# Design review: a nanobody against Stage 0 sporulation protein A homolog

The target is Stage 0 sporulation protein A homolog from Clostridia, possibly a single domain of it.

Target sequence: MSGKKKVLVVDDQYGIRTLLTLALEKHDIKEAVNGQQAIELAKSWEPHLIIIDMKMPILNGLDTISSLKEMKLKSKILLMTAYEDDLEYDKTYIAGLISKPFDLDKLILLVDDILLKNPNT

Starting nanobody, numbered sequentially along its chain: QVQLVESGGGLVQAGGSLRLSCAASGFTYSNTLMRWYRQAPGKEREWVAAILYSRPNTYYADSVKGRFTISRDNAKNTVYLQMNSLKPEDTAVYYCNVLIGLEDEEVDEYWGQGTQVTVSA

Backbone model:
């Protein structure tokens, strides 16, 4: 029962946003280049999934996730990182983690799992 | 040089079937996503189906689910779209597409020339 879902992609790098937008084109995609834009779009658009980079200027991924959590949005969170070791994050809040560089199959399958397991939570 | 060549389009009556083929060459198939898109006159191009490279997973747009089947023959570097129970609304130019994941989180995308499918009432 896969339907078109709303996915917000948050990364300051154009190449990463382009890769994600193209790979996940079966969904409705919006992009944000930093955490502040991400928070604004999360409020106004209410995406089902937010894919957010750990390391961004101004407001990093973890600070952005903390703000989203305080807002009690129902969006699922997928965290992107180049370095999985030494990560400190709220594992009960994050729906998944993916390492860069991406394997396209793994990316698509992880997004499917997150979106299909409970689209309202 | 990456090349995608579609074939198998044509005129068919509603309720009929067609099988499209996409012969692919000029790239290494690891870390790729093969897809079908279509574009009806006066409409935006829309995604139809996708197939993963290393896993047997397939994905379909809601409008074709249960009627269309994507498959591949890796020995021939060919992807197929079996279209059953065709409707006039399926009339479009059908495009083969490949997304190739590269190192450095870059991605290349290539399109075929398209093949016309016309479904008469």
């Amino acid at each position: 029962m896969s339907g078109k879902k709303k996915v917000l992609v948050v990364d300051d790098q154009y190449g990463i946003r382009t890769l994600l937008t193209l790979a996940l084109e079966k969904h409705d995609i919006k992009e944000a280049v930093n955490g502040q834009q991400a928070i604004e779009l999360a409020k106004s658009w209410e995406p089902h999934l937010i894919i957010i980079d750990m390391k961004m200027p101004i407001l990093n991924g973890l600070d952005t996730i903390s703000s989203l959590k305080e807002m009690k949005l129902k969006s699922k969170i997928l965290l992107m990182t180049a370095y999985e070791d030494d990560l400190e994050y709220d594992k009960t809040y994050i729906a998944g983690l993916i390492s860069k560089p991406f394997d396209l199959d793994k990316l698509i399958l992880l997004v499917d799992d997150i979106l299909l397991k409970n689209p309202n939570t | 040089q990456v090349q995608l060549v579609e074939s198998g389009g044509g005129l068919v009556q509603a309720g009929g079937s067609l099988r499209l083929s996409c012969a692919a060459s000029g790239f290494t198939y690891s870390n790729t996503l093969m897809r079908w898109y279509r574009q009806a006159p006066g409409k935006e191009r829309e995604w139809v189906a996708a197939i993963l490279y290393s896993r047997p997973n397939t994905y379909y747009a809601d409008s074709v689910k249960g009627r269309f089947t994507i498959s591949r023959d890796n020995a021939k570097n060919t992807v197929y779209l079996q279209m059953n129970s065709l409707k006039p609304e399926d009339t479009a130019v059908y495009y083969c597409n490949v997304l190739i994941g590269l190192e450095d989180e870059e991605v290349d995308e290539y399109w075929g020339q398209g093949t016309q499918v016309t479904v008469s009432a």

All structures and outcomes here come from computational predictions of the interface, not from measurements.

## Step 1: Thr32→Met/Ser54→Lys/Glu109→Gln

With Thr32→Met/Ser54→Lys/Glu109→Gln, the nanobody is predicted to bind more tightly and becomes the incumbent. In CDR2, Lys54 gives up serine's side-chain hydrogen bond to target Asp105 but keeps the backbone one, packs against that residue and forms a salt bridge with target Asp103. Binder positions 32 and 109 remain marginal contacts.

Among other shifts, binder Asn31 gains a hydrogen bond to the backbone of target Phe102. A positive charge beside two aspartates plausibly explains the gain, although it is not tested alone.

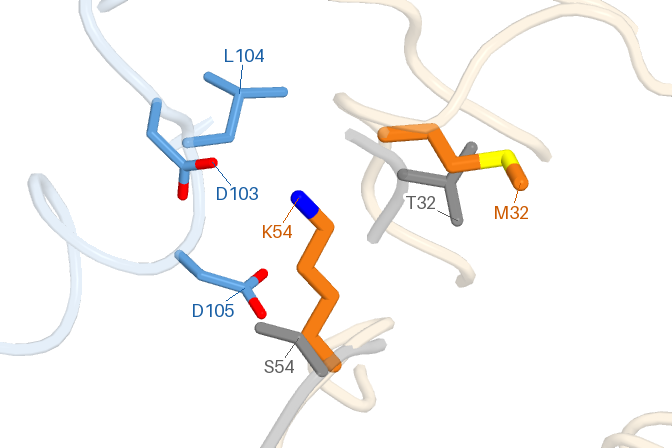
Ser54→Lys and Thr32→Met beside target Asp103, Leu104 and Asp105, with old side chains gray, new ones orange and target residues blue. Here and below, any dashes link polar atoms that lie close in one sampled model; some don't hold up in repeat predictions, and the text doesn't count them.

## Step 2: Leu52→Lys/Thr58→Leu/Val107→Ser

Computed binding goes down sharply with Leu52→Lys/Thr58→Leu/Val107→Ser, so the incumbent stays. The variant has no reliable pose, leaving only the old contacts to interpret. Binder Leu52 rests against target Asp105, Ile108 and Leu109, while Val107 in CDR3 covers target Gly15, Thr18 and Leu19. Binder Thr58 makes no lasting contact. Charged or polar replacements probably suit these largely nonpolar helical surfaces poorly.

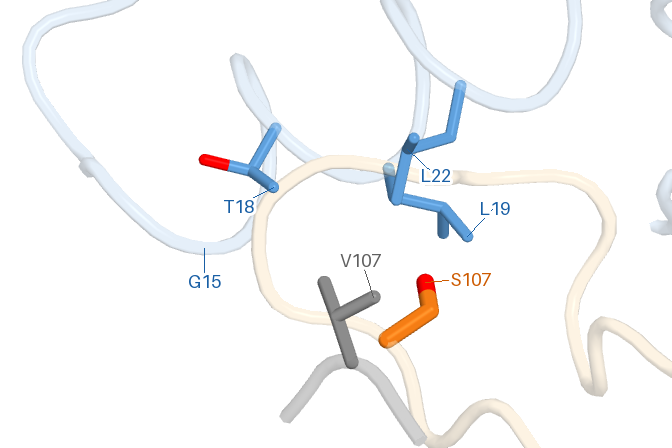
Val107→Ser overlaid on the incumbent's pose, near target Gly15, Thr18, Leu19 and Leu22.

## Step 3: Leu52→Asn/Tyr53→Phe/Tyr59→Ser

These CDR2 replacements give a far poorer predicted binder, which cannot be placed with confidence and is dropped. The incumbent's Tyr59 lies against target Lys26, Ile108 and Asp112 and hydrogen-bonds to that aspartate. Serine keeps a hydroxyl but lacks the ring's reach and surface, and Asn52 puts an amide where leucine packed. Either loss seems more serious than the change to binder Tyr53, which only grazes target Asp105.

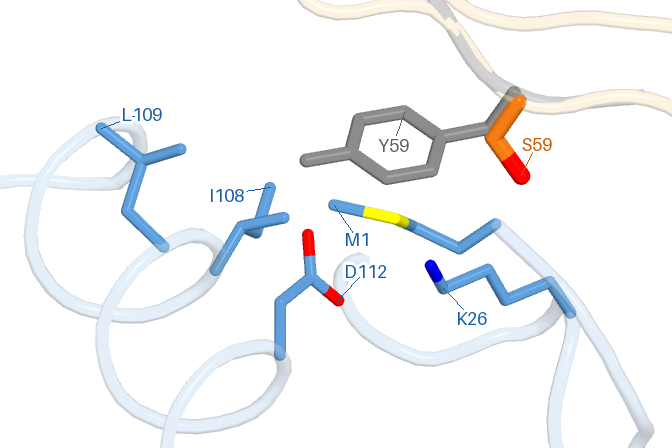
Tyr59→Ser overlaid on the incumbent's pose, near target Lys26, Ile108, Leu109 and Asp112.

## Step 4: Gly101→Trp/Glu103→Met

Gly101→Trp/Glu103→Met is predicted to destabilize the complex greatly and is not kept. In CDR3, Gly101 just brushes target Leu19 and Leu104, whereas tryptophan packs against target Ile16, Leu19, Pro101 and Phe102. Binder position 103 scarcely reaches target Pro101 before or after. The contacts do not explain the decline, and they show that added packing can accompany a poorer prediction.

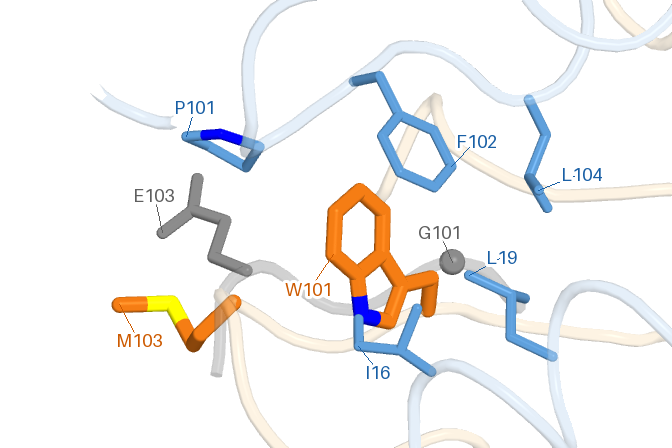
Gly101→Trp and Glu103→Met with target Ile16, Leu19, Pro101, Phe102 and Leu104.

## Step 5: Asn31→Leu/Arg55→Ile

The Asn31→Leu/Arg55→Ile variant is predicted to bind much more weakly and is set aside, with no dependable pose. The incumbent's Asn31, in CDR1, hydrogen-bonds to the backbone of target Phe102 and Leu104, which a leucine side chain cannot do. Binder Arg55 leans on target Leu109. Losing the amide is a likely cause, though a branched side chain at position 55 may also contribute.

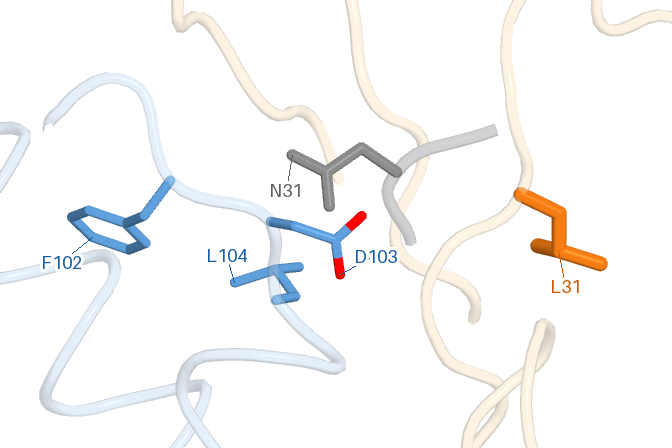
Asn31→Leu overlaid on the incumbent's pose, beside target Phe102, Asp103 and Leu104.

## Step 6: Leu52→Phe/Leu99→Trp/Glu105→Lys

This combination is predicted to be severely damaging, and the incumbent stands. Leu99 in CDR3 sits among target Leu19, Leu22, Ala23 and Leu104, and binder Glu105 touches target Ile16. The variant's placement is uncertain, but aromatic rings at positions 52 and 99 may overfill spaces that fit leucine. Lys105 also reverses a charge near target Lys100, which could add repulsion.

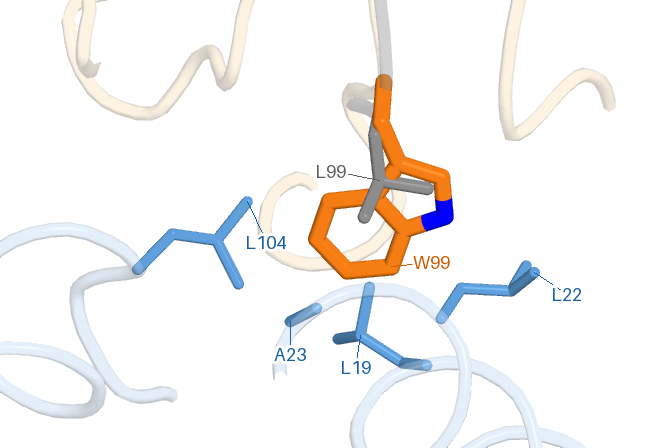
Leu99→Trp overlaid on the incumbent's pose, among target Leu19, Leu22, Ala23 and Leu104.

## Step 7: Leu52→Asn/Tyr59→Gly/Ile100→Phe

Leu52→Asn/Tyr59→Gly/Ile100→Phe sends computed binding far down and is discarded. No trustworthy complex emerges. Binder Leu52 and Tyr59 both cover target Ile108 in the incumbent, so asparagine and glycine probably leave it poorly buried, and glycine also forfeits the hydrogen bond to target Asp112. Binder Ile100 only skims target Leu19 and Leu104, and the effect of phenylalanine there cannot be separated.

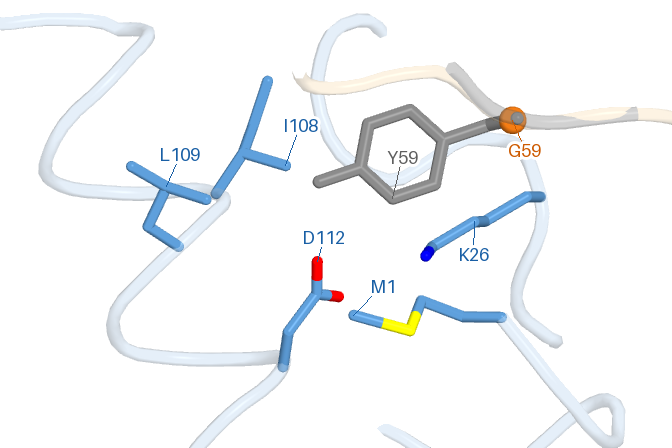
Tyr59→Gly overlaid on the incumbent's pose, near target Lys26, Ile108, Leu109 and Asp112.

## Step 8: Met32→Val/Leu52→Phe/Tyr53→Arg

A much poorer predicted binder results from Met32→Val/Leu52→Phe/Tyr53→Arg, and the incumbent is retained. Binder Met32 and Tyr53 hardly touch the target, making Leu52 the only substantial contact replaced. As in step 6, phenylalanine may have the wrong shape despite being hydrophobic. With the pose unresolved, changes in loop conformation from the other replacements remain possible.

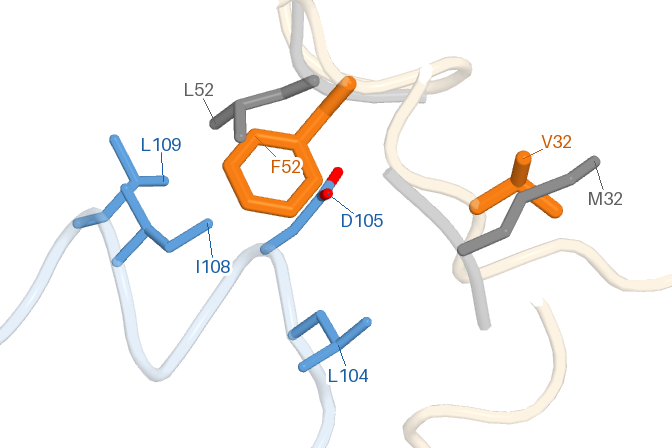
Leu52→Phe and Met32→Val overlaid on the incumbent's pose, beside target Leu104, Asp105, Ile108 and Leu109.

## Step 9: Leu52→Ser/Tyr59→Leu

Leu52→Ser/Tyr59→Leu is predicted to destabilize the complex strongly and is not carried forward. Here the model shows what is lost. Binder Ser52 hydrogen-bonds to target Asp105 but no longer reaches Ile108 or Leu109. Binder Leu59 keeps target Ile108 while losing Lys26 and Asp112.

Binder Arg55 also comes off target Leu109, and binder Val107 off target Gly15. The new hydrogen bond apparently cannot repay the lost packing and tyrosine's bond to Asp112.

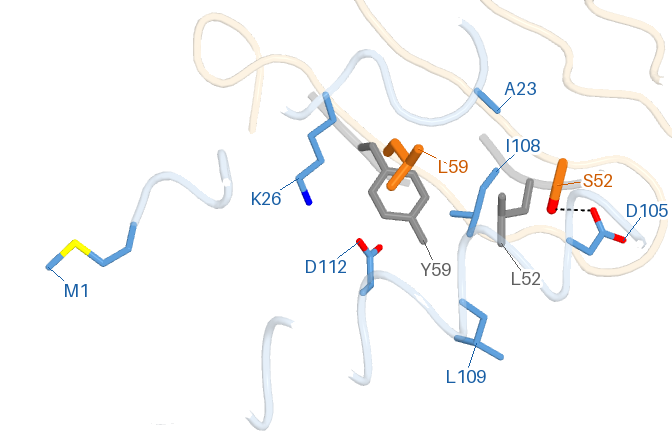
Tyr59→Leu and Leu52→Ser with target Lys26, Asp105, Ile108, Leu109 and Asp112.

## Step 10: Leu33→Ile/Leu52→Asn

With Leu33→Ile/Leu52→Asn, the design is predicted to bind far more weakly and is rejected. Both leucines pack against target Ile108 in the incumbent, and the variant has no convincing pose. Isoleucine keeps position 33 nonpolar, so suspicion falls mainly on Asn52, shared with steps 3 and 7, although the altered branching could also matter.

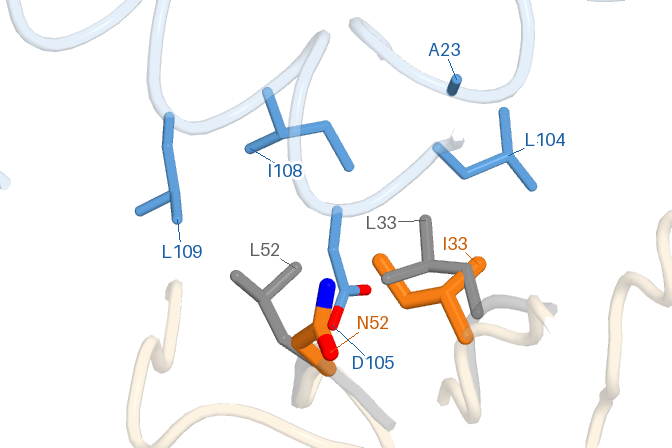
Leu33→Ile and Leu52→Asn overlaid on the incumbent's pose, near target Ala23, Asp105, Ile108 and Leu109.

## Step 11: Leu33→Gln/Arg55→Thr

Computed binding goes up with Leu33→Gln/Arg55→Thr, and both replacements join those of step 1 in the incumbent. Binder position 33 trades packing against target Ile108 for a hydrogen bond to the backbone of target Ala23. Position 55 leaves target Leu109 and bonds to target Asp105 through its own backbone. Binder Arg35 additionally packs against target Leu22.

These positions seem able to exchange nonpolar contact for well-placed hydrogen bonds. Because Thr55 uses its backbone, any benefit from its side chain may come through loop shape.

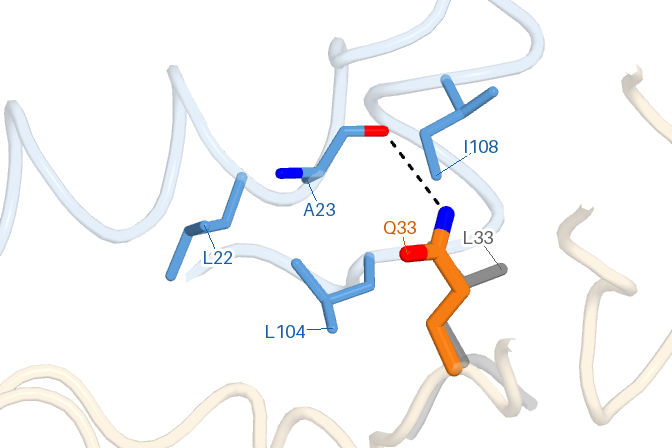
Leu33→Gln with target Leu22, Ala23, Leu104 and Ile108.

## Step 12: Met32→Ser/Glu103→Pro/Asp104→Asn

Met32→Ser/Glu103→Pro/Asp104→Asn makes a poorer predicted binder, so the step 11 design remains. In that incumbent, Glu103 packs against target Ile16, Lys100, Pro101 and Phe102 and hydrogen-bonds to the Phe102 backbone. Proline retains only a glancing contact with Pro101. Binder positions 32 and 104 make little or no contact in either design.

Binder Arg35, Leu99 and Val107 also lose some packing. Proline is the likeliest cause, since it removes glutamate's reach and may constrain CDR3.

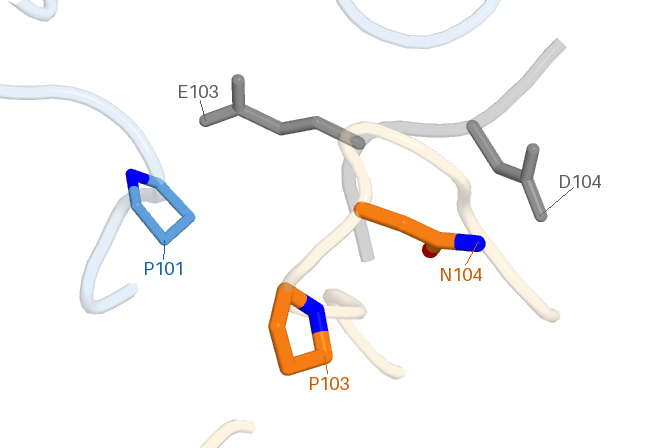
Glu103→Pro and Asp104→Asn near target Pro101, with the incumbent overlaid on the variant's pose.

## Step 13: Leu99→Arg/Gly101→Arg/Asp104→Val

These CDR3 replacements are predicted to be highly damaging, and none is kept. The incumbent's Leu99 occupies the nonpolar patch around target Leu19, Leu22, Ala23 and Leu104, with binder Gly101 at its edge. Binder Asp104 only grazes target Gly15. The variant cannot be positioned reliably, but arginines would presumably bring bulk and unpaired charge into that patch.

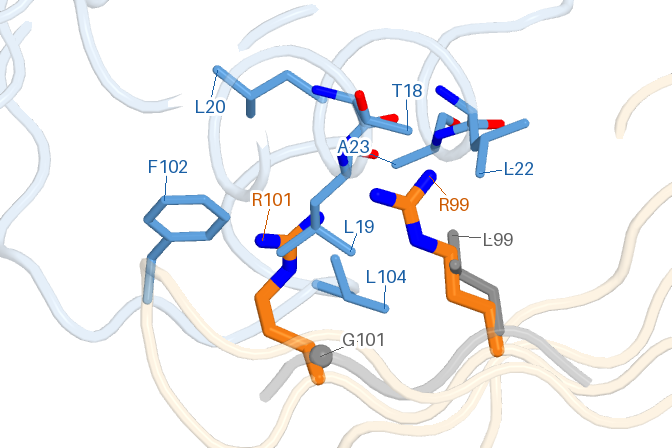
Leu99→Arg and Gly101→Arg overlaid on the incumbent's pose, near target Leu19, Leu22, Ala23, Phe102 and Leu104.

## Step 14: Arg35→Lys/Tyr59→Phe/Gly101→His

Computed binding falls steeply with Arg35→Lys/Tyr59→Phe/Gly101→His, leaving the incumbent in place. Binder Arg35 hydrogen-bonds to the backbone of target Leu22 and forms a salt bridge with target Glu25, a double role that lysine may not manage. Phe59 lacks the hydroxyl that bonds to target Asp112, and His101 adds bulk where glycine had none. Without a credible pose, any of these could be responsible, including the two that look conservative.

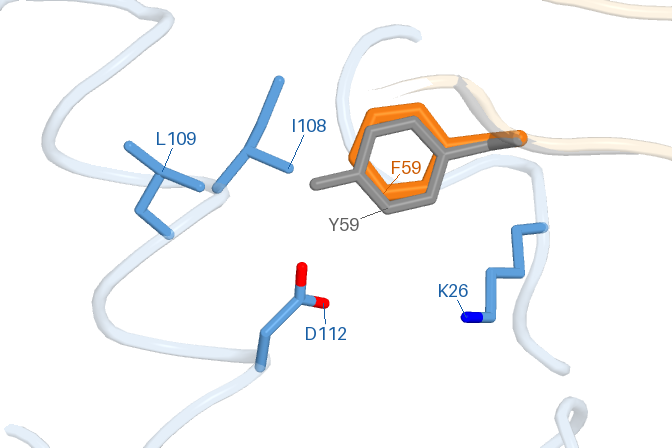
Tyr59→Phe overlaid on the incumbent's pose, beside target Lys26, Ile108, Leu109 and Asp112.

## Step 15: Asn57→Arg/Leu102→His/Asp104→Asn

Asn57→Arg/Leu102→His/Asp104→Asn is predicted to stabilize the complex and enters the incumbent. In CDR2, Arg57 preserves asparagine's packing against target Leu109 and adds a salt bridge with target Asp112. Binder positions 102 and 104 go from faint contacts to none that persist.

Binder Glu105 gains packing against target Ile16 and a salt bridge with target Lys100, while binder Asn31, Leu99 and Glu103 shed some packing. The new charge pairs plausibly outweigh those losses. Asn104 also appears in step 12, which suggests it was not the main problem there.

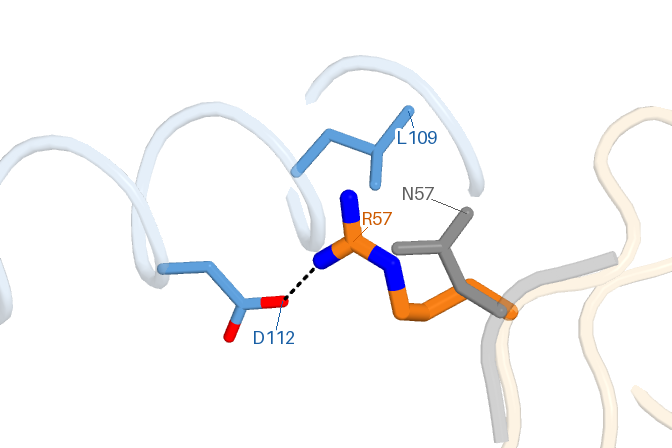
Asn57→Arg with target Leu109 and Asp112.

## The resulting design

The best design is the step 15 incumbent, carrying Thr32→Met/Leu33→Gln/Ser54→Lys/Arg55→Thr/Asn57→Arg/Leu102→His/Asp104→Asn/Glu109→Gln. It is predicted to bind far more tightly than the starting nanobody, and its interface is modelled with confidence.

Final sequence: QVQLVESGGGLVQAGGSLRLSCAASGFTYSNMQMRWYRQAPGKEREWVAAILYKTPRTYYADSVKGRFTISRDNAKNTVYLQMNSLKPEDTAVYYCNVLIGHENEEVDQYWGQGTQVTVSA

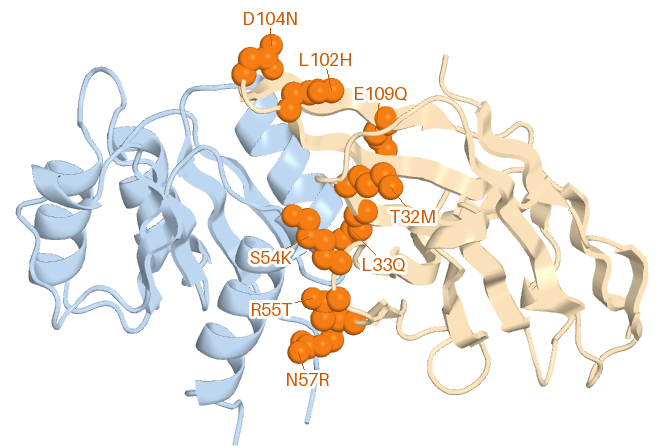
The whole final complex, with the target pale blue, the binder pale orange and side chains that differ from the start as orange spheres.

## What this target wants from a binder

The predictions favor medium-sized aliphatic side chains on the target's nonpolar helical surfaces: binder Leu52 against target Ile108 and Leu109, and binder Leu99 and Val107 around target Leu19. Binder Tyr59 supplies both a ring for packing and a hydroxyl for target Asp112.

Around these, the models favor complementary charges, pairing binder Lys54 with target Asp103, Arg57 with Asp112, Arg35 with Glu25, and Glu105 with Lys100. Amides at binder positions 31 and 33 hydrogen-bond to target backbone, the binder's backbone at 54 and 55 holds target Asp105, and framework Tyr37 and Trp47 cover the loop at target Glu25 and Lys26.

The predictions argue against polar, charged or aromatic replacements of binder Leu52, replacing Tyr59, bulky residues at 99 or 101, leucine at 31 and proline at 103. Every step combines replacements, so these preferences are inferences, best supported where they recur, at positions 52, 59 and 101.